Scientist: The target is a DUF4296 domain-containing protein from Rhodocytophaga.

Target sequence: MKKIVIISFLFLLSCGEPDNKPEGLLSKEQMINILTDIHIAEAKANRSQLRSYDSIQVYYKSLEKDVFKKYKVDTTVYKQSYTYYLEHMEVMDEIYTAVVDTLNMREGFSRIE

Starting minibinder: NEEKKEEIKEAIKMFDELEKEIEKILEKKLEKGEISEERYETVMANLRKFKKKLESIKENSPKFSDKEVDTLLLIMRSLQRFFDFED

Structure prediction before any mutation:
């Protein structure tokens, strides 16, 4: 039975930098803008006069797609950036505090309550 | 005041369900090698910290500003959207 020397390879990886930022990481400012507009899109879809949950979800997905198009962001890059910030909850708190501030300025925030 | 307490209780219940769903999604990604065990554990640990923060608001709501509560509720809703987006 062959023992694969994976331990040596993993040990070398563990000597790497602690910074695990994905390439193309969206900035805090980009995330604030995208997340603000996604929240507004969700609120808009939920306030539509559409009669079924499925119709509301289809409408929301079209609005969400428009947000990513507006900011010219690849959804793969968005998902990688979101996951990175989940690992760094202090930054996530900063991002969402700013989203709340932005929503308050746009008067759309009252719908969250 | 009682309405706010009830809203926070409902949010904690919803977060319990969300945490279970996120765990299932991340376990599948771990099995497929799409995430590392370290990333899985870090995200799950951060979700548990978030849940403790929600529970702290329920126990000590006068110590938290409306903005802090709104921020946490918005984070929860964002997590729901993101993981629905993953699936």
């Amino acid at each position: 039975m062959k023992k694969i020397v994976i331990i040596s390879f993993l040990f070398l990886l563990s000597c790497g930098e602690p910074d695990n930022k994905p390439e193309g990481l969206l900035s805090k400012e980009q995330m604030i803008n995208i997340l603000t507009d996604i929240h507004i899109a969700e609120a808009k879809a939920n306030r539509s006069q559409l009669r079924s949950y499925d119709s509301i979800q289809v409408y929301y997905k079209s609005l969400e797609k428009d947000v990513f198009k507006k900011y010219k962001v690849d959804t793969t890059v968005y998902k990688q950036s979101y996951t990175y910030y989940l690992e760094h909850m202090e930054v996530m708190d900063e991002i969402y505090t700013a989203v709340v501030d932005t929503l308050n300025m746009r008067e759309g925030f009252s719908r969250i309550e | 005041n009682e309405e706010k307490k009830e809203e926070i209780k409902e949010a904690i219940k919803m977060f319990d369900e969300l945490e279970k769903e996120i765990e299932k999604i991340l376990e599948k990604k771990l099995e497929k090698g799409e995430i590392s065990e370290e990333r899985y554990e870090t995200v799950m640990a951060n979700l548990r910290k978030f849940k403790k923060k929600l529970e702290s608001i329920k126990e000590n709501s006068p110590k938290f500003s409306d903005k802090e509560v709104d921020t946490l509720l918005l984070i929860m809703r964002s997590l729901q959207r993101f993981f629905d987006f993953e699936d």

All structures and outcomes here are computed predictions about the interface, not measurements.

Binder S78 hydrogen-bonds to target Y82 and Y96, while L79 meets target L86, F82 meets target Y78, K79 and Y82, and E86 grazes target K79. Is S78R+L79M+F82M+E86R likely to hurt the interaction?

Colleague: Yes, it likely hurts badly, and no reliable complex emerges. Arginine may be too bulky for the serine's place between tyrosines.

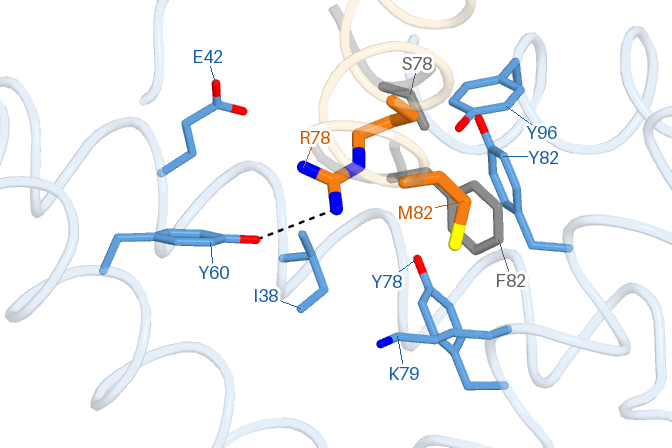
Binder S78R and F82M, with old side chains gray and new ones orange, near target Y78, Y82 and Y96 in blue. Each close-up shows one of several predicted models, with close polar atoms joined by dashes; the text goes by what most predictions agree on, which may be fewer bonds.

Scientist: Binder R39 forms a salt bridge with target E87, V43 grazes target L86, and L74 and F82 lie against target Y96 and Y82, respectively. Does R39V+V43A+L74W+F82M gain or lose affinity?

Colleague: It likely loses a great deal. The binder's placement becomes uncertain, perhaps because tryptophan crowds the leucine's site.

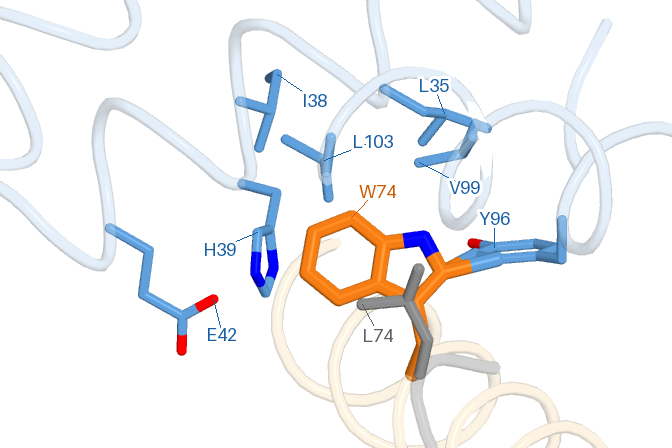
Binder L74W beside target H39, Y96 and V99.

Scientist: Binder F50 grazes target M89, T71 and S78 contact target Y96, and R81 pairs with target E42. Does F50V+T71N+S78W+R81M damage the interface?

Colleague: Yes, binding likely suffers severely, with no dependable binding geometry. Losing both the serine's hydroxyl and a salt bridge may contribute.

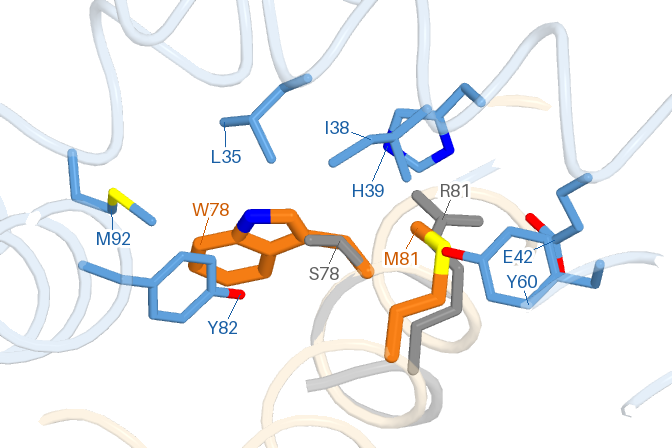
Binder S78W and R81M near target E42, Y60 and Y82.

Scientist: Binder T42 touches target E87, D70 grazes target V100, and I75 and S78 meet target Y96. Should T42S+D70N+I75L+S78A be avoided?

Colleague: Yes, predicted binding drops sharply, and the candidate cannot be placed reliably. These substitutions are mild, which suggests that the hydroxyl of S78 or the shape of I75 matters.

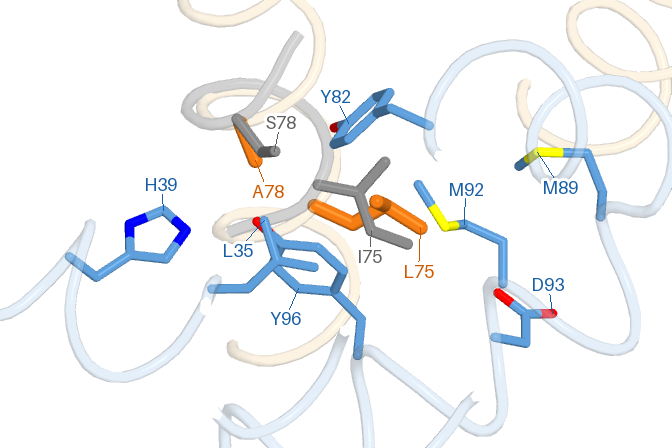
Binder S78A and I75L near target Y82, M92 and Y96.

Scientist: Binder R39 and K67 pair with target E87 and D101, while L79 touches target L86 and E86 grazes target K79. Is R39Q+K67T+L79Q+E86M tolerated?

Colleague: No, much of the predicted affinity is lost. Q39 hydrogen-bonds to target E87, but both salt bridges disappear, and polar Q79 probably suits target L86 poorly.

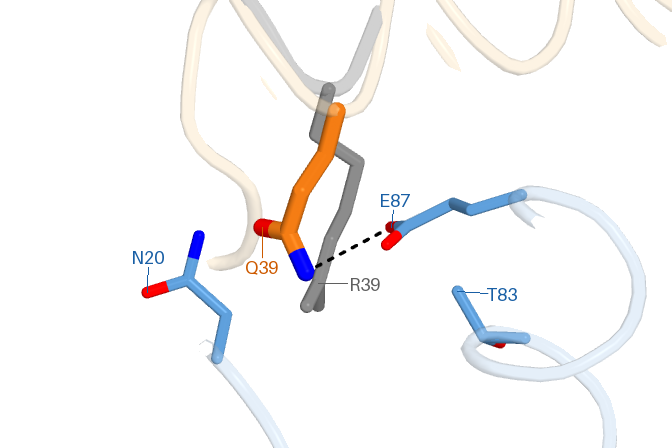
Binder R39Q near target T83 and E87.

Scientist: Binder N46 hydrogen-bonds to the target backbone at L86 and E87, D70 grazes target V100, and L74 contacts target H39, Y96 and V99. How would N46D+D70S+L74Y change engagement?

Colleague: It weakens modelled engagement. S70 and Y74 reach target V100, but the backbone bonds and binder R39's salt bridge go. A likely reason is that aspartate lacks asparagine's hydrogen-bond donor.

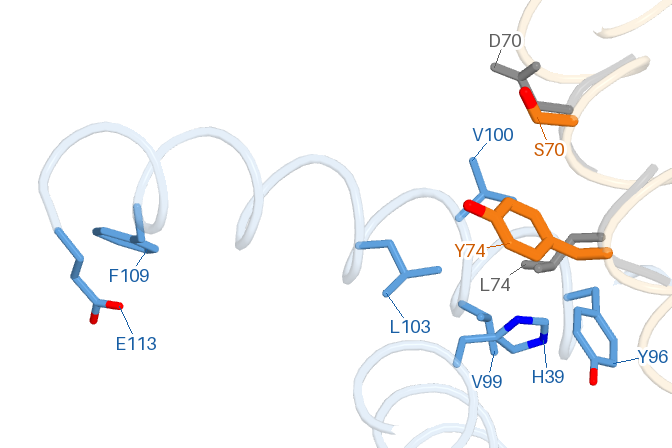
Binder L74Y and D70S near target H39, Y96 and V100.

Scientist: Binder N46 bonds to the target backbone, S78 to target Y82 and Y96, and R81 pairs with target E42. Is N46S+S78A+R81K likely to hurt?

Colleague: Yes, a large loss is predicted. K81 keeps the salt bridge and bonds to target Q57, so the hydrogen bonds missing at binder positions 46 and 78 are the likelier cause.

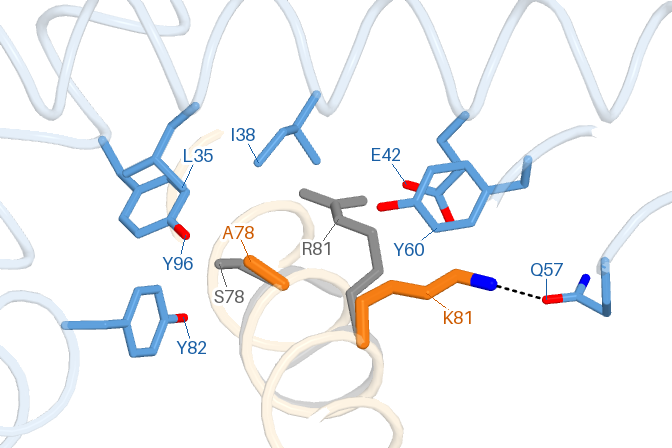
Binder R81K and S78A near target E42, Q57, Y82 and Y96.

Scientist: Binder E38 has no stable partner, R39 contacts target T83 and E87, and T71 rests on target Y96. Does E38K+R39K+T71V gain or lose affinity?

Colleague: It likely gains, and this becomes the parent sequence. V71 adds target T97 and V100, K39 touches target N20 and E87, and binder V43 settles against target L86. K38 has no steady contact. Broader nonpolar packing may help, as may added positive charge facing an acidic target.

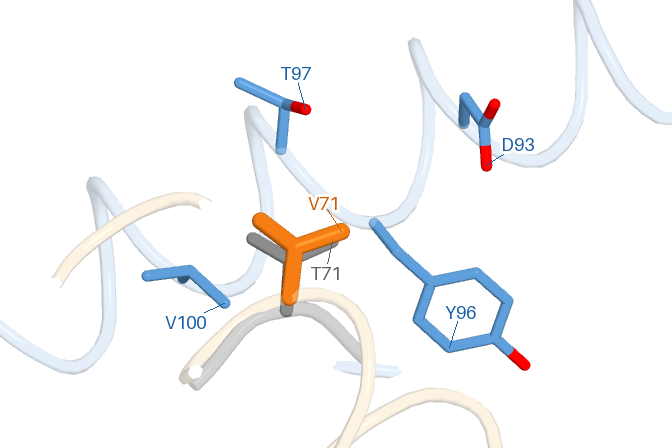
Binder T71V beside target Y96, T97 and V100.

Scientist: Binder N46 bonds to the target backbone, while K53, K67 and R77 pair with target D93, D101 and E42. Does N46G+K53M+K67R+R77K damage the interface?

Colleague: Yes, binding likely suffers. M53 lies against target M89 and D93, but of those salt bridges only position 67's survives. Glycine also gives up the backbone bonds and may loosen the helix.

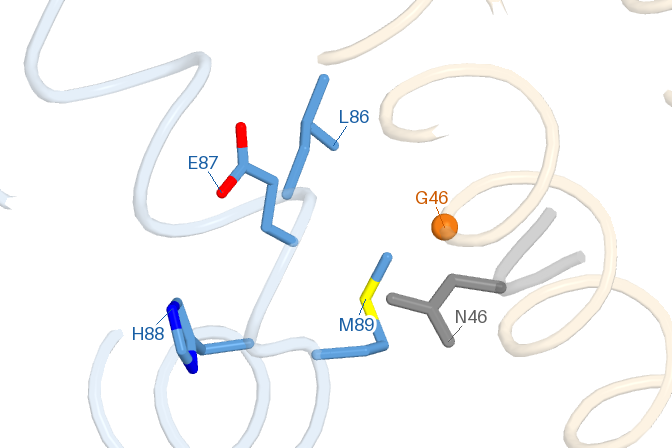
Binder N46G near target L86, E87 and M89.

Scientist: Binder K39 touches target N20 and E87, R77 pairs with target E42, and F82 sits against target Y78, K79 and Y82. Should K39H+R77H+F82W be avoided?

Colleague: Yes, predicted binding falls steeply. Both histidines make hydrogen bonds, but W82 trades target Y78 and K79 for L86, which binder F83 loses. The larger ring may displace its neighbour.

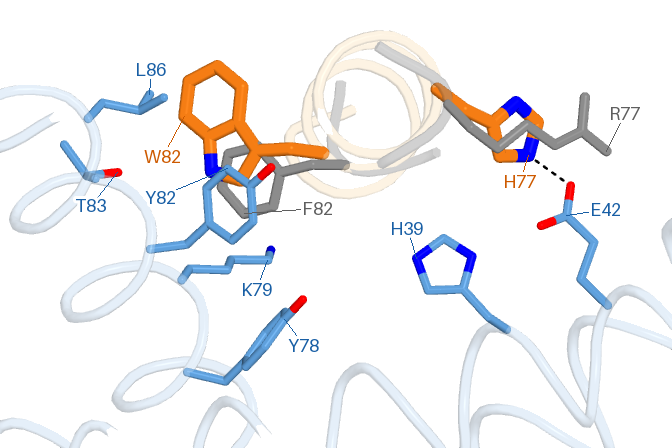
Binder F82W and R77H near target E42, Y82 and L86.

Scientist: Binder K67 and R77 pair with target D101 and E42, and V71 covers target Y96, T97 and V100. Is K67L+V71I+R77K tolerated?

Colleague: No, affinity is expected to fall. I71 keeps the same partners and L67 touches target V100, which apparently cannot repay the lost salt bridges.

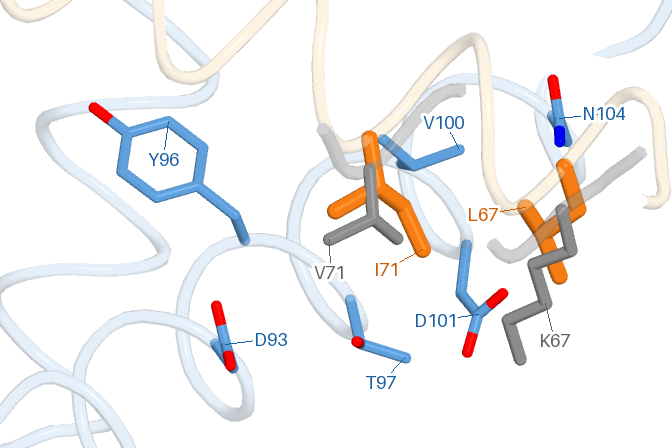
Binder V71I and K67L near target Y96, V100 and D101.

Scientist: Binder V43 touches target L86, and R77 and R81 both pair with target E42. How would V43I+R77S+R81Q change engagement?

Colleague: Predicted engagement is about unchanged, and the parent sequence stays. I43 shifts to target E87, Q81 touches target Y60, and both salt bridges vanish. They may be dispensable, unless isoleucine compensates.

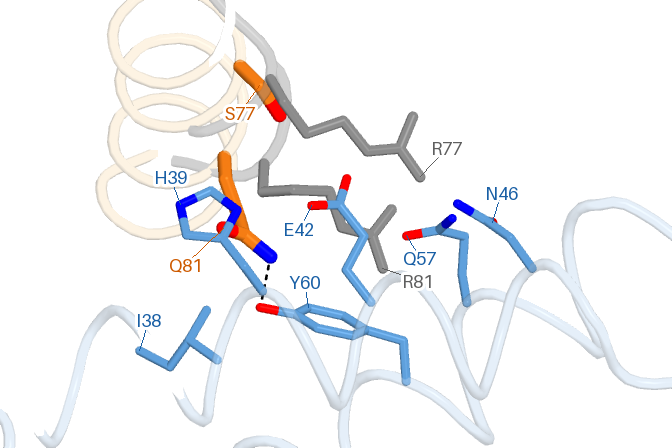
Binder R81Q and R77S near target H39, E42 and Y60.

Scientist: Binder K39 and N46 contact target E87, R77 pairs with target E42, and F82 spans target Y78, K79 and Y82. Is K39Y+N46W+R77Y+F82V likely to hurt?

Colleague: Yes, it likely hurts greatly. Y39 and W46 touch target T83 and L86 but lose E87, Y77 has no stable partner, and V82 keeps only target Y82. Valine is probably too short to replace the ring.

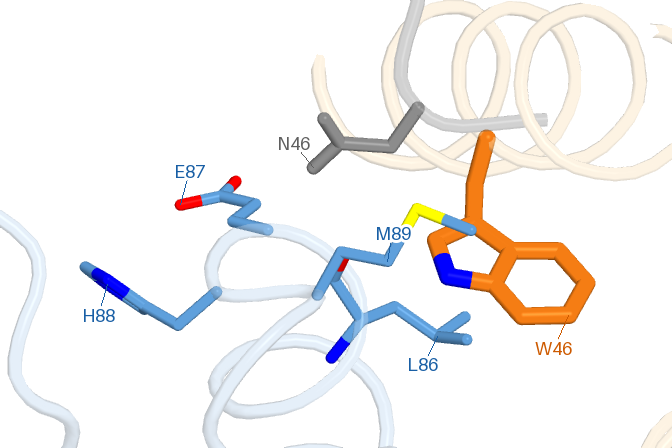
Binder N46W near target L86, E87 and M89.

Scientist: Binder K67 pairs with target D101, F83 touches target L86, and F85 nestles among target E64, F68, T75, Y78 and K79. Does K67Y+F83T+F85H gain or lose affinity?

Colleague: It likely loses heavily. Y67 and H85 hydrogen-bond to target D101 and E64, but T83 disengages and H85 leaves the aromatic residues. Reduced hydrophobic burial is a plausible cause.

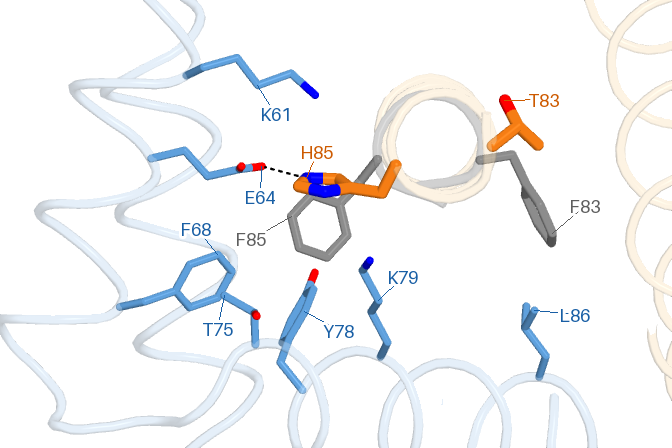
Binder F85H and F83T near target E64, F68 and L86.

Scientist: Binder I75 rests on target Y96, R77 pairs with target E42, and S78 bonds to target Y82 and Y96. Does I75L+R77F+S78F damage the interface?

Colleague: Yes, binding likely suffers badly, and no trustworthy arrangement is found. Phenylalanine cannot make serine's side-chain hydrogen bonds and may not fit.

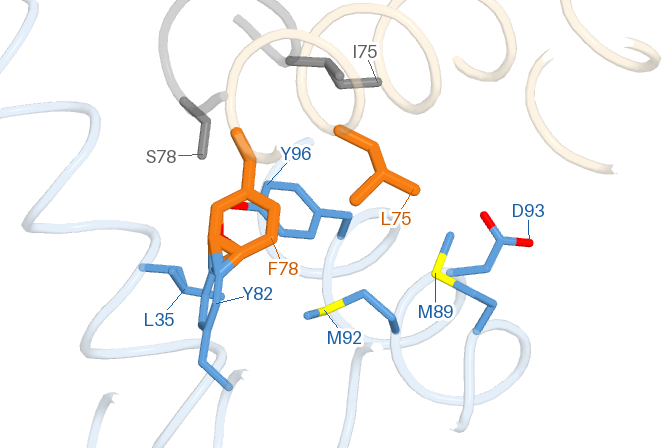
Binder S78F and I75L near target Y82, M92 and Y96.

Scientist: Binder L74 contacts target H39, Y96 and V99, while F83 and E86 touch target L86 and K79. Should L74D+F83D+E86D be avoided?

Colleague: Yes, computed binding drops drastically, leaving the complex poorly defined. Burying charged aspartates against nonpolar surfaces probably costs too much.

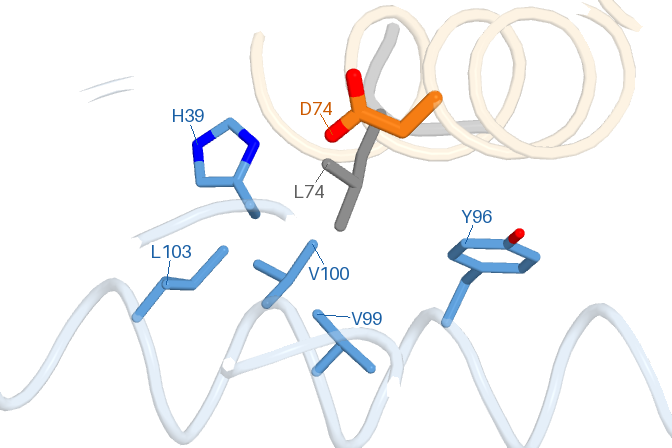
Binder L74D, laid onto the parent sequence's pose, near target H39, Y96 and V99.

Scientist: Binder V43 touches target L86, K67 pairs with target D101, and F85 fills the patch around target F68 and Y78. Is V43A+K67Y+F85R tolerated?

Colleague: No, predicted affinity is far lower. A43 loses contact, while Y67 hydrogen-bonds to target D101. R85 pairs with target E64 but approaches target K61 and K79, so repulsion may compound the lost packing.

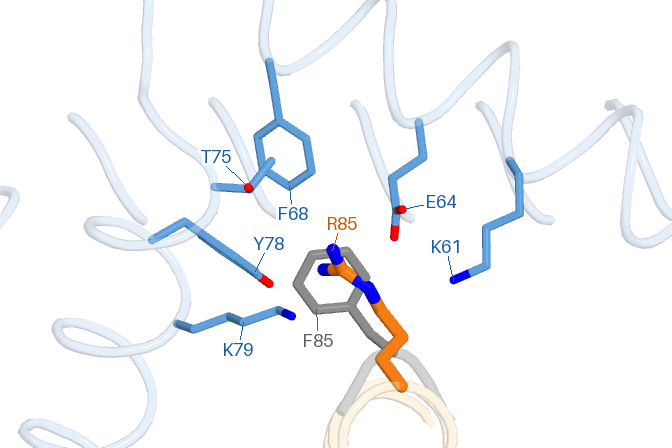
Binder F85R near target K61, E64 and K79.

Scientist: Binder L74 and S78 contact target Y96, and R77 and R81 pair with target E42. How would L74F+R77L+S78T+R81K change engagement?

Colleague: It greatly weakens modelled engagement, with no reliable placement. Threonine keeps a hydroxyl, so extra bulk at binder position 74 or 78 may be responsible.

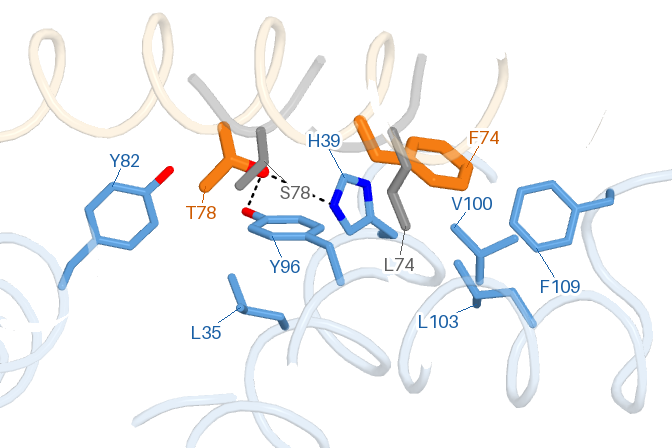
Binder L74F and S78T near target H39, Y82 and Y96.

Scientist: Binder T42 touches target E87, V71 covers target Y96, T97 and V100, R81 pairs with target E42, and F85 occupies the patch around target F68. Is T42S+V71T+R81K+F85M likely to hurt?

Colleague: No, it is predicted to help, and this becomes the parent sequence. S42 hydrogen-bonds to target E87, which also gains a salt bridge from binder K39. T71 retains only target Y96, K81 keeps its salt bridge, and M85 contacts target E64, F68, Y78 and K79. The gain may come from better pairing around target E87, with flexible methionine preserving the hydrophobic fit.

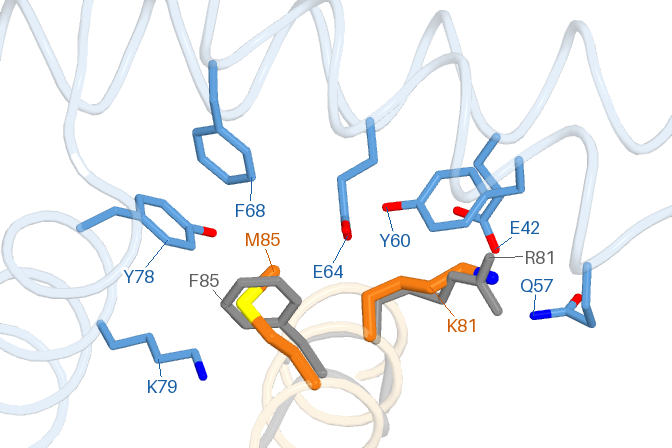
Binder F85M and R81K near target E42, Y60, F68 and Y78.

Scientist: Which candidate is best overall?

Colleague: That one, predicted to be far better than the start. It carries E38K+R39K+T42S+R81K+F85M, with position 71 back to threonine, and its K38 pairs with target E17.

Final sequence: NEEKKEEIKEAIKMFDELEKEIEKILEKKLEKGEISEKKYESVMANLRKFKKKLESIKENSPKFSDKEVDTLLLIMRSLQKFFDMED

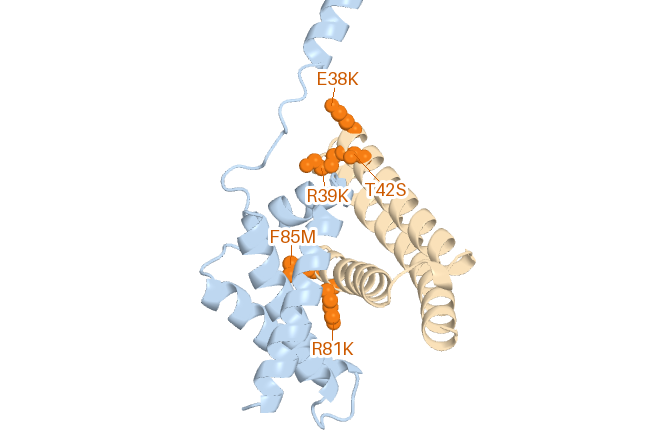
The whole final complex, with the target pale blue, the binder pale orange and side chains that differ from the start as orange spheres.

Scientist: What does this target want from a binder?

Colleague: Substitutions always come in groups here, so individual roles are inferred. The predictions favor a small serine at binder position 78, hydrogen-bonded to target Y82 and Y96; every candidate replacing it fares far worse. Around it they favor hydrophobic side chains of the original shapes at L74, I75, L79, F82 and F83, with methionine or phenylalanine at 85.

They also favor binder N46 for bonding to the target backbone, a small hydroxyl-bearing residue at 42, and positive charges at 38, 39, 53 and 67, facing target E17, E87, D93 and D101. The salt bridges from binder positions 77 and 81 appear more negotiable, and 71 accepts threonine or valine. The predictions argue against larger rings at binder positions 74 and 82, bulk at 78, and polar or charged replacements in the hydrophobic patch.